The surface this binder covers, on a PEGA domain-containing protein from an unclassified Acidobacteriota bacterium, is made mostly of beta strands. It combines a patch of aliphatic and aromatic side chains with a stretch of aspartates, arginines and threonines. The binder is an 81-residue helical minibinder that lays its first two helices against this face.

Target sequence: MKLSPRLALAVLPALVLAVGGCRQHAWDGECDAVVLNTSQCAVTVFVDGWEAVTVEPDRTRTVDNIGSGRHILESKDPTGRLLERRYIELRGGEDYYWHIDSCAPQ

Starting binder: QFRRLERFLYRIDKESERIVRRLRARGAFGSVEAFRSRMERLERRAAELYRRARAGEIGPRAYERELAELERELEAIVRAA

All the structures and effects below come from a structural model, so treat them as plausible predictions that have not been checked by experiment. Each mutant is compared with the baseline, meaning the best design up to that point, and every mutation is in the binder.

The first mutant changes Glu43 to Ser and Tyr50 to Leu, and the calculations indicate that this strongly disfavors complex formation. Both sit on helix 2. In the baseline, Glu43 forms salt bridges with the target's Arg59 and Arg61 and hydrogen bonds to the backbone of its Thr60, while Tyr50 rests on target Leu36 and His99. Serine lacks glutamate's charge and reach, and leucine lacks tyrosine's broad ring. The model cannot place this mutant reliably, and either loss could be responsible.

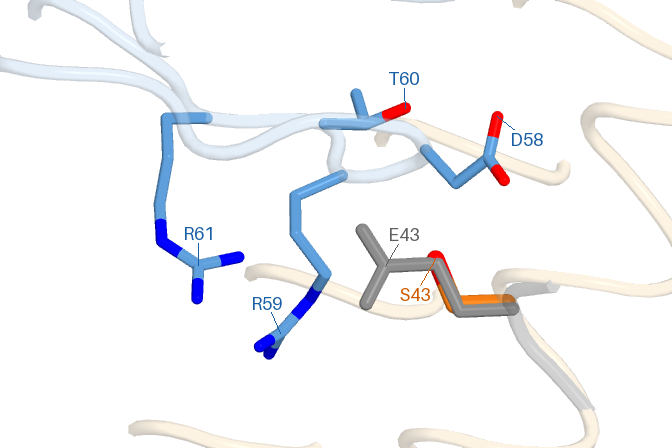
Glu43 to Ser, overlaid on the baseline pose, with the old side chain in gray, the new one in orange, and target Asp58, Arg59, Thr60 and Arg61 in blue. Here and below, any dashes link polar atoms that lie close in one sampled model; the text goes by what most predictions agree on, which may be fewer bonds.

With Glu6 to Val, on helix 1, predicted affinity sinks far below the baseline. Glu6 lies against the target's Tyr97, so a hydrophobic replacement might seem reasonable, yet no convincing complex emerges. Valine is short, branches close to the backbone and is a poor helix former, so it may fail to reach the ring or unsettle the helix.

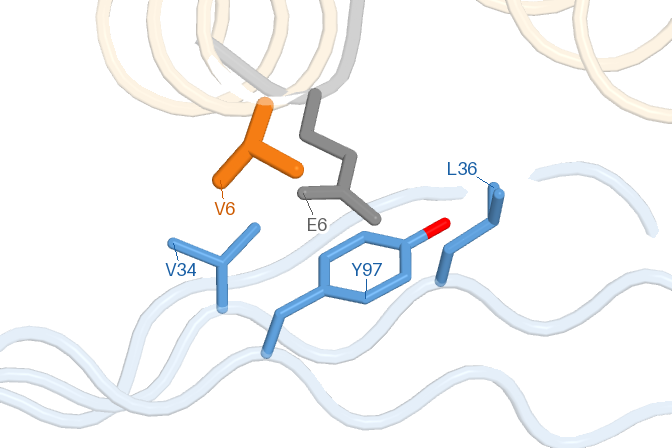
Glu6 to Val, with target Val34, Leu36 and Tyr97.

If Glu6 were changed to Lys, the model suggests binding would be badly compromised. Lysine is long enough to lie along target Tyr97 and is comfortable in a helix, but the mutant has no dependable docking position. Together with valine, this hints that the acid itself matters, although a simple packing contact does not explain why.

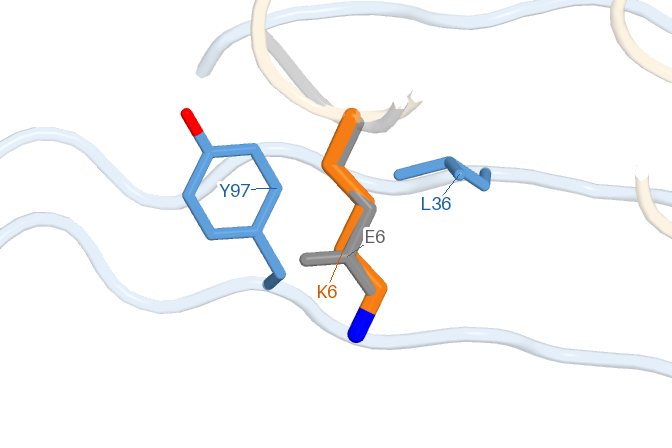
Glu6 to Lys, overlaid on the baseline pose beside target Leu36 and Tyr97.

In the mutant combining Arg51 to Val with Arg54 to Ser, the modelled association is much weaker than in the baseline. On helix 2, Arg51 pairs with the target's Asp58 and Arg54 leans on its His99. Two short, neutral side chains would struggle to do either job, and the binder's placement becomes uncertain. Their separate costs are unknown.

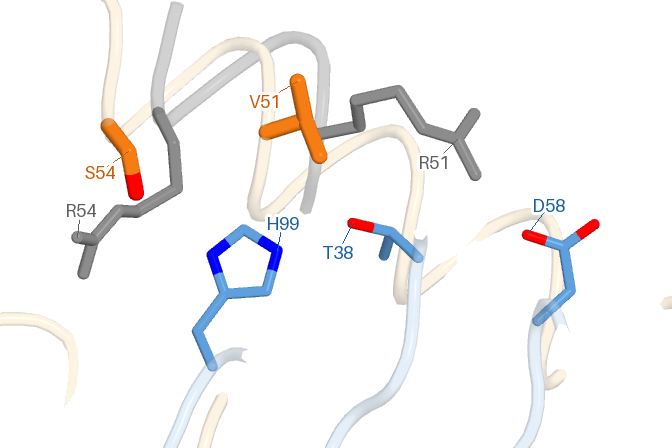
Arg51 to Val and Arg54 to Ser, with target Thr38, Asp58 and His99.

Glu43 to Gln, on its own, greatly weakens predicted binding. Glutamine has nearly the same shape as glutamate and could still hydrogen bond to the backbone of target Thr60, but it cannot form salt bridges with the arginines on either side. That so modest a change leaves no well-defined complex points to the negative charge as the important feature.

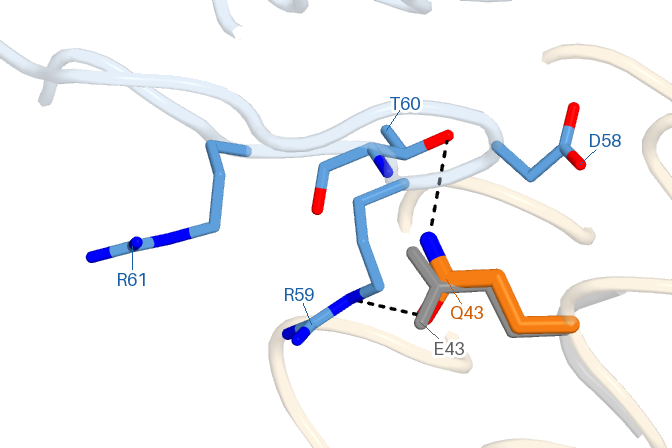
Glu43 to Gln, with target Asp58, Arg59, Thr60 and Arg61.

For Glu6 to Gln together with Glu43 to Thr, the calculations show complex formation becoming far less favorable. The mutant removes the acid beside target Tyr97 and the one facing target Arg59 and Arg61. Its pose is too uncertain to read new contacts from, and this pair cannot tell us whether glutamine alone is tolerated at position 6.

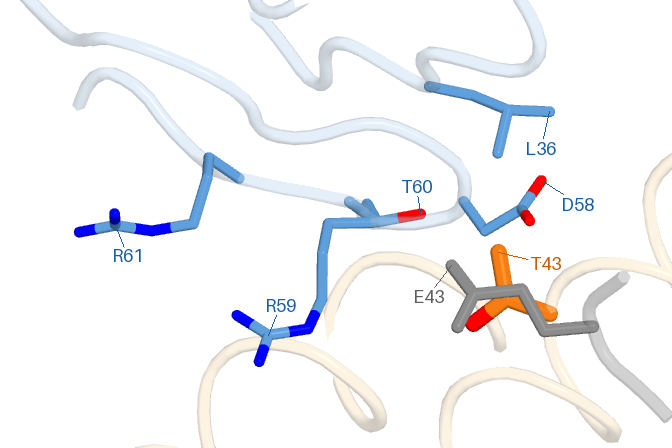
Glu43 to Thr, with target Leu36 and the stretch from Asp58 to Arg61.

When Lys14 to Arg is paired with Glu43 to Gln, computed affinity falls well below the baseline. Lys14, on helix 1, forms a salt bridge with target Asp64, which arginine could in principle keep, though the model settles on no clear arrangement. Glu43 to Gln is already very costly alone, so all we learn about the arginine is that it fails to rescue it.

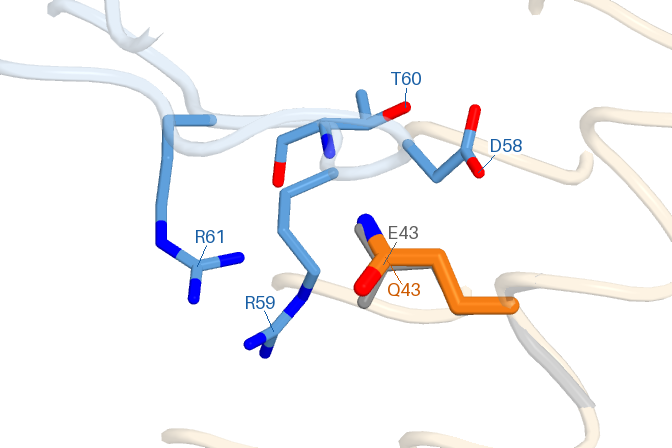
Glu43 to Gln, superimposed on the baseline pose near target Arg59, Thr60 and Arg61.

If Ala47 became Lys, binding would be expected to suffer severely. This helix 2 alanine touches the target's Asp58, which makes a new salt bridge look plausible, but no trustworthy pose results. Target Arg59 is next door, so my reading is that the added positive charge is repelled, or is too enclosed to stay hydrated.

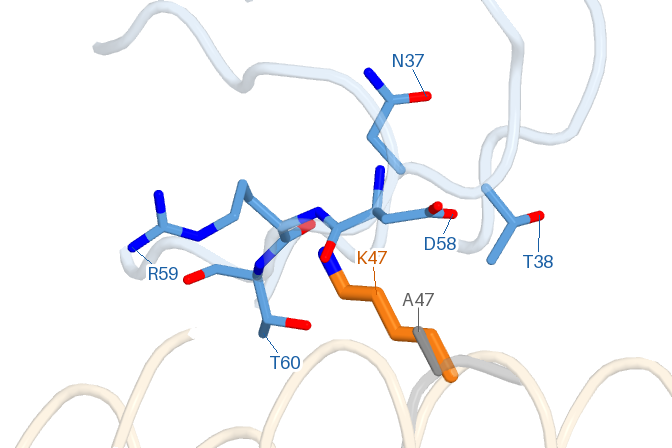
Ala47 to Lys, overlaid on the baseline pose near target Thr38, Asp58 and Arg59.

In the Glu43 to Leu mutant, the predicted hold on the target is far weaker than in the baseline. Leucine could in theory preserve the packing against target Arg59, but it offers neither salt bridges nor a hydrogen bond to the Thr60 backbone. The model again finds no firm placement, suggesting that packing alone is insufficient here.

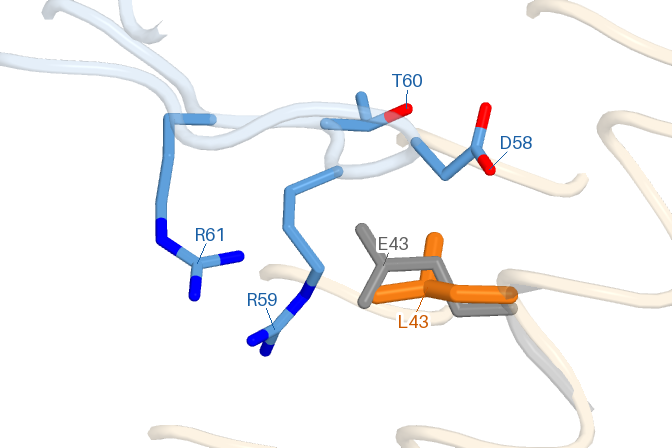
Glu43 to Leu, set on the baseline pose with target Asp58 through Arg61.

Glu17 to Gln strengthens predicted binding. On helix 1, Glu17 sits close to the target's Asp64, putting two negative charges together. Gln17 only grazes that aspartate, so the gain probably comes from relieving repulsion. Elsewhere, binder Arg3 now settles against target Tyr97, which may help, while binder Arg44 comes near the like charge of target Arg59. This mutant becomes the baseline, and Gln17 is carried forward.

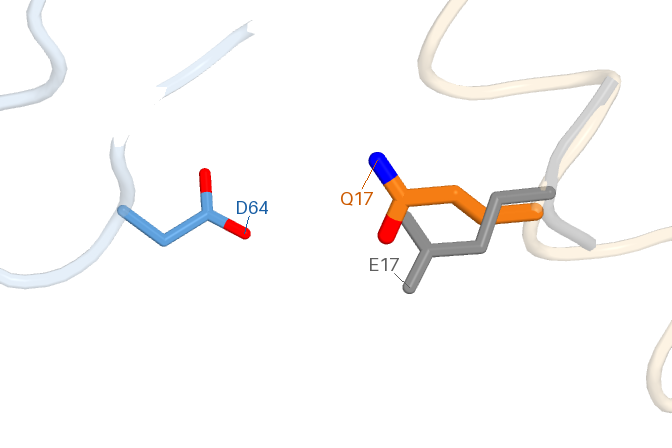
Glu17 to Gln, with target Asp64.

Arg3 to Ser combined with Glu40 to Pro is calculated to work heavily against complex formation. Arg3 supplies the new helix 1 contact with target Tyr97, and Glu40 packs and pairs with target Arg59. Serine is probably too short for the first role, while proline removes the charge needed for the second and may distort helix 2. No reliable complex is found, and the blame cannot be divided.

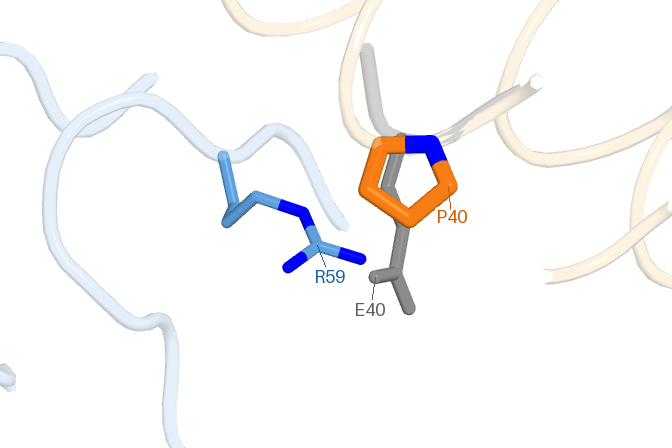
Glu40 to Pro, overlaid on the baseline pose beside target Arg59.

With Ala47 to Leu, predicted affinity rises far above the baseline. Where alanine reaches only target Asp58, leucine fits against Leu36, Thr38, Asp58 and Arg59. It appears to fill spare room between the hydrophobic patch and the charged strand, using the carbon-rich parts of polar side chains as a packing surface. The earlier problem with lysine is therefore more likely charge or shape than bulk alone. Binder Arg51 trades its salt bridge with target Asp58 for contact with Thr38, so that bridge seems dispensable here. Leu47 joins Gln17 in the baseline.

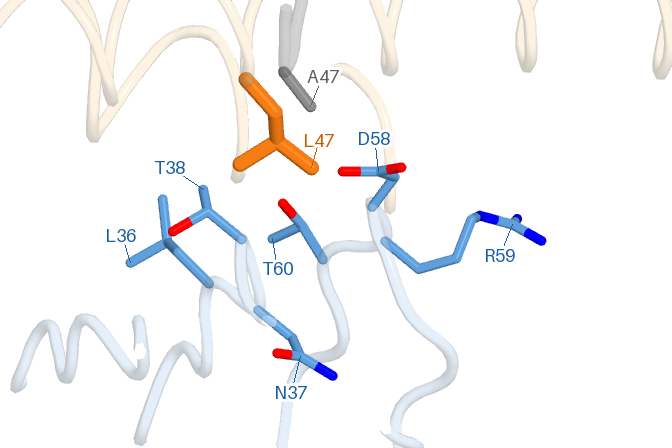
Ala47 to Leu, with target Leu36, Asn37, Thr38, Asp58, Arg59 and Thr60.

If Glu43 to Thr were made alone on this baseline, modelled binding would be severely impaired. By now Glu43 no longer bridges to target Arg61, but it keeps the Arg59 salt bridge and the hydrogen bond to the Thr60 backbone. Threonine is neutral and shorter, and the binder loses its defined position despite the extra packing from Leu47.

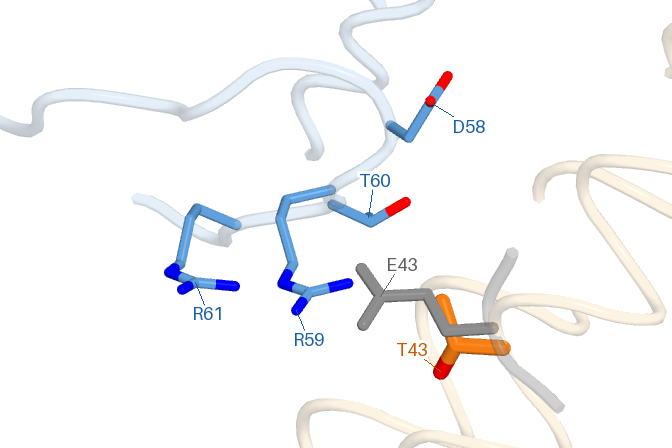
Glu43 to Thr, with target Asp58, Arg59, Thr60 and Arg61.

In the mutant carrying Tyr10 to Lys and Arg79 to Ala, the computed interaction is stronger than in the baseline. Tyr10, on helix 1, hydrogen bonds to target Asp32 and lies against Asp32, Val34 and Thr62. Lysine gives up the Thr62 contact but keeps the other packing, and it forms salt bridges with target Asp32 and Asp95. Binder Arg51 meanwhile loses touch with target Thr38. Position 79, on helix 3, makes no lasting target contact before or after, so lysine is the likelier contributor, but no mutant separates the two. Both are carried forward.

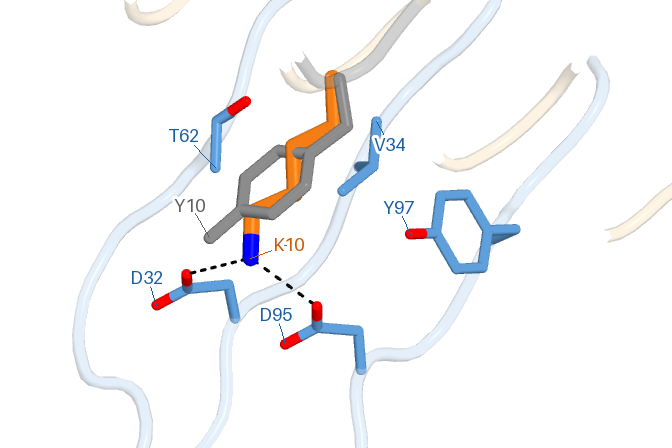
Tyr10 to Lys, with target Asp32, Val34, Thr62, Asp95 and Tyr97.

Ile58 to Val plus Ala68 to Asp leaves predicted binding essentially unchanged. The binder's Ile58 is in a loop and its Ala68 is on helix 3, and neither position engages the target consistently with either side chain. That fits a neutral result, and the baseline stays as it is.

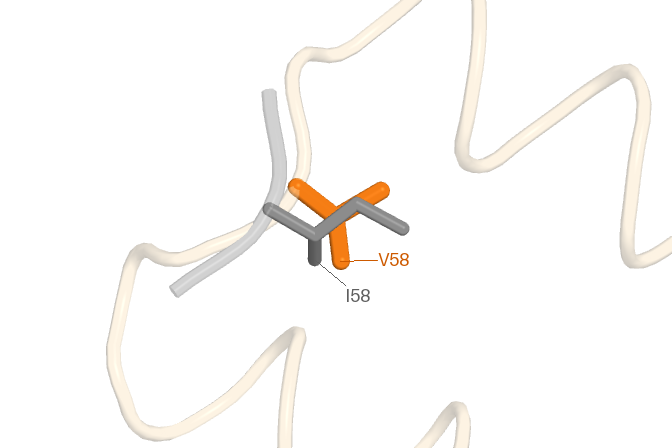
Ile58 to Val in the binder, with no target residue near enough to be drawn.

With Glu43 to Thr applied to the baseline that now includes Lys10 and Ala79, the calculations again strongly disfavor the complex. The glutamate still holds target Arg59 and the Thr60 backbone, and with threonine there is no credible bound pose. The added salt bridges on helix 1 apparently cannot replace this anchor on helix 2.

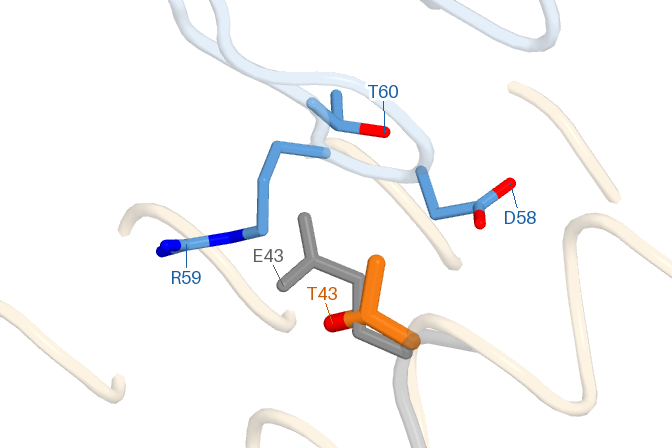
Glu43 to Thr, overlaid on the baseline pose with target Asp58, Arg59 and Thr60.

The best design overall carries Tyr10 to Lys, Glu17 to Gln, Ala47 to Leu and Arg79 to Ala. It is predicted to bind far better than the starting design, and its interface is modelled with confidence.

Final binder: QFRRLERFLKRIDKESQRIVRRLRARGAFGSVEAFRSRMERLERRALELYRRARAGEIGPRAYERELAELERELEAIVAAA

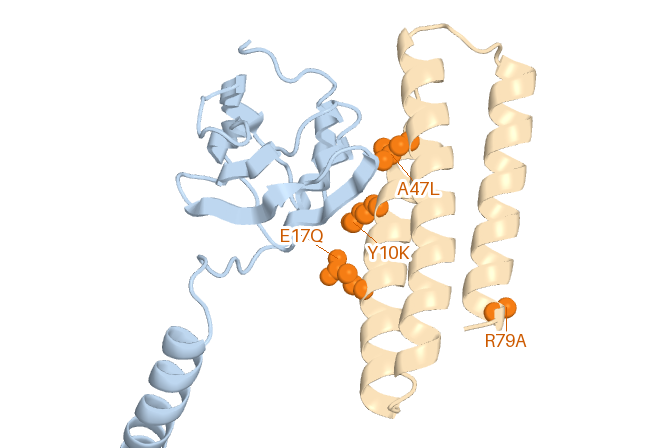
The whole final complex, with the target in pale blue, the binder in pale orange, and side chains that differ from the start as orange spheres.

What the predictions favor against this target is charge matched site by site, around a well-packed center. On helix 2, the clearest preference is for glutamate at 43, facing target Arg59 and the Thr60 backbone, with binder Glu40 pairing with the same arginine. Position 47 suits a larger nonpolar residue such as leucine. Binder Tyr50 covers target Leu36 and shares His99 with binder Arg54, though neither binder residue is tested alone.

On helix 1, the favored design puts lysine at 10, facing target Asp32 and Asp95, and at 14, facing target Asp64, with neutral glutamine at 17. Binder Asp13 pairs with target Arg61 and hydrogen bonds to Thr62, and binder Leu9 meets target Leu36, although neither position is varied. Binder Arg3 and Glu6 lie against target Tyr97. The predictions argue against removing the acid at 43, placing an acid at 17, putting lysine at 47, or swapping Glu6 for valine or lysine.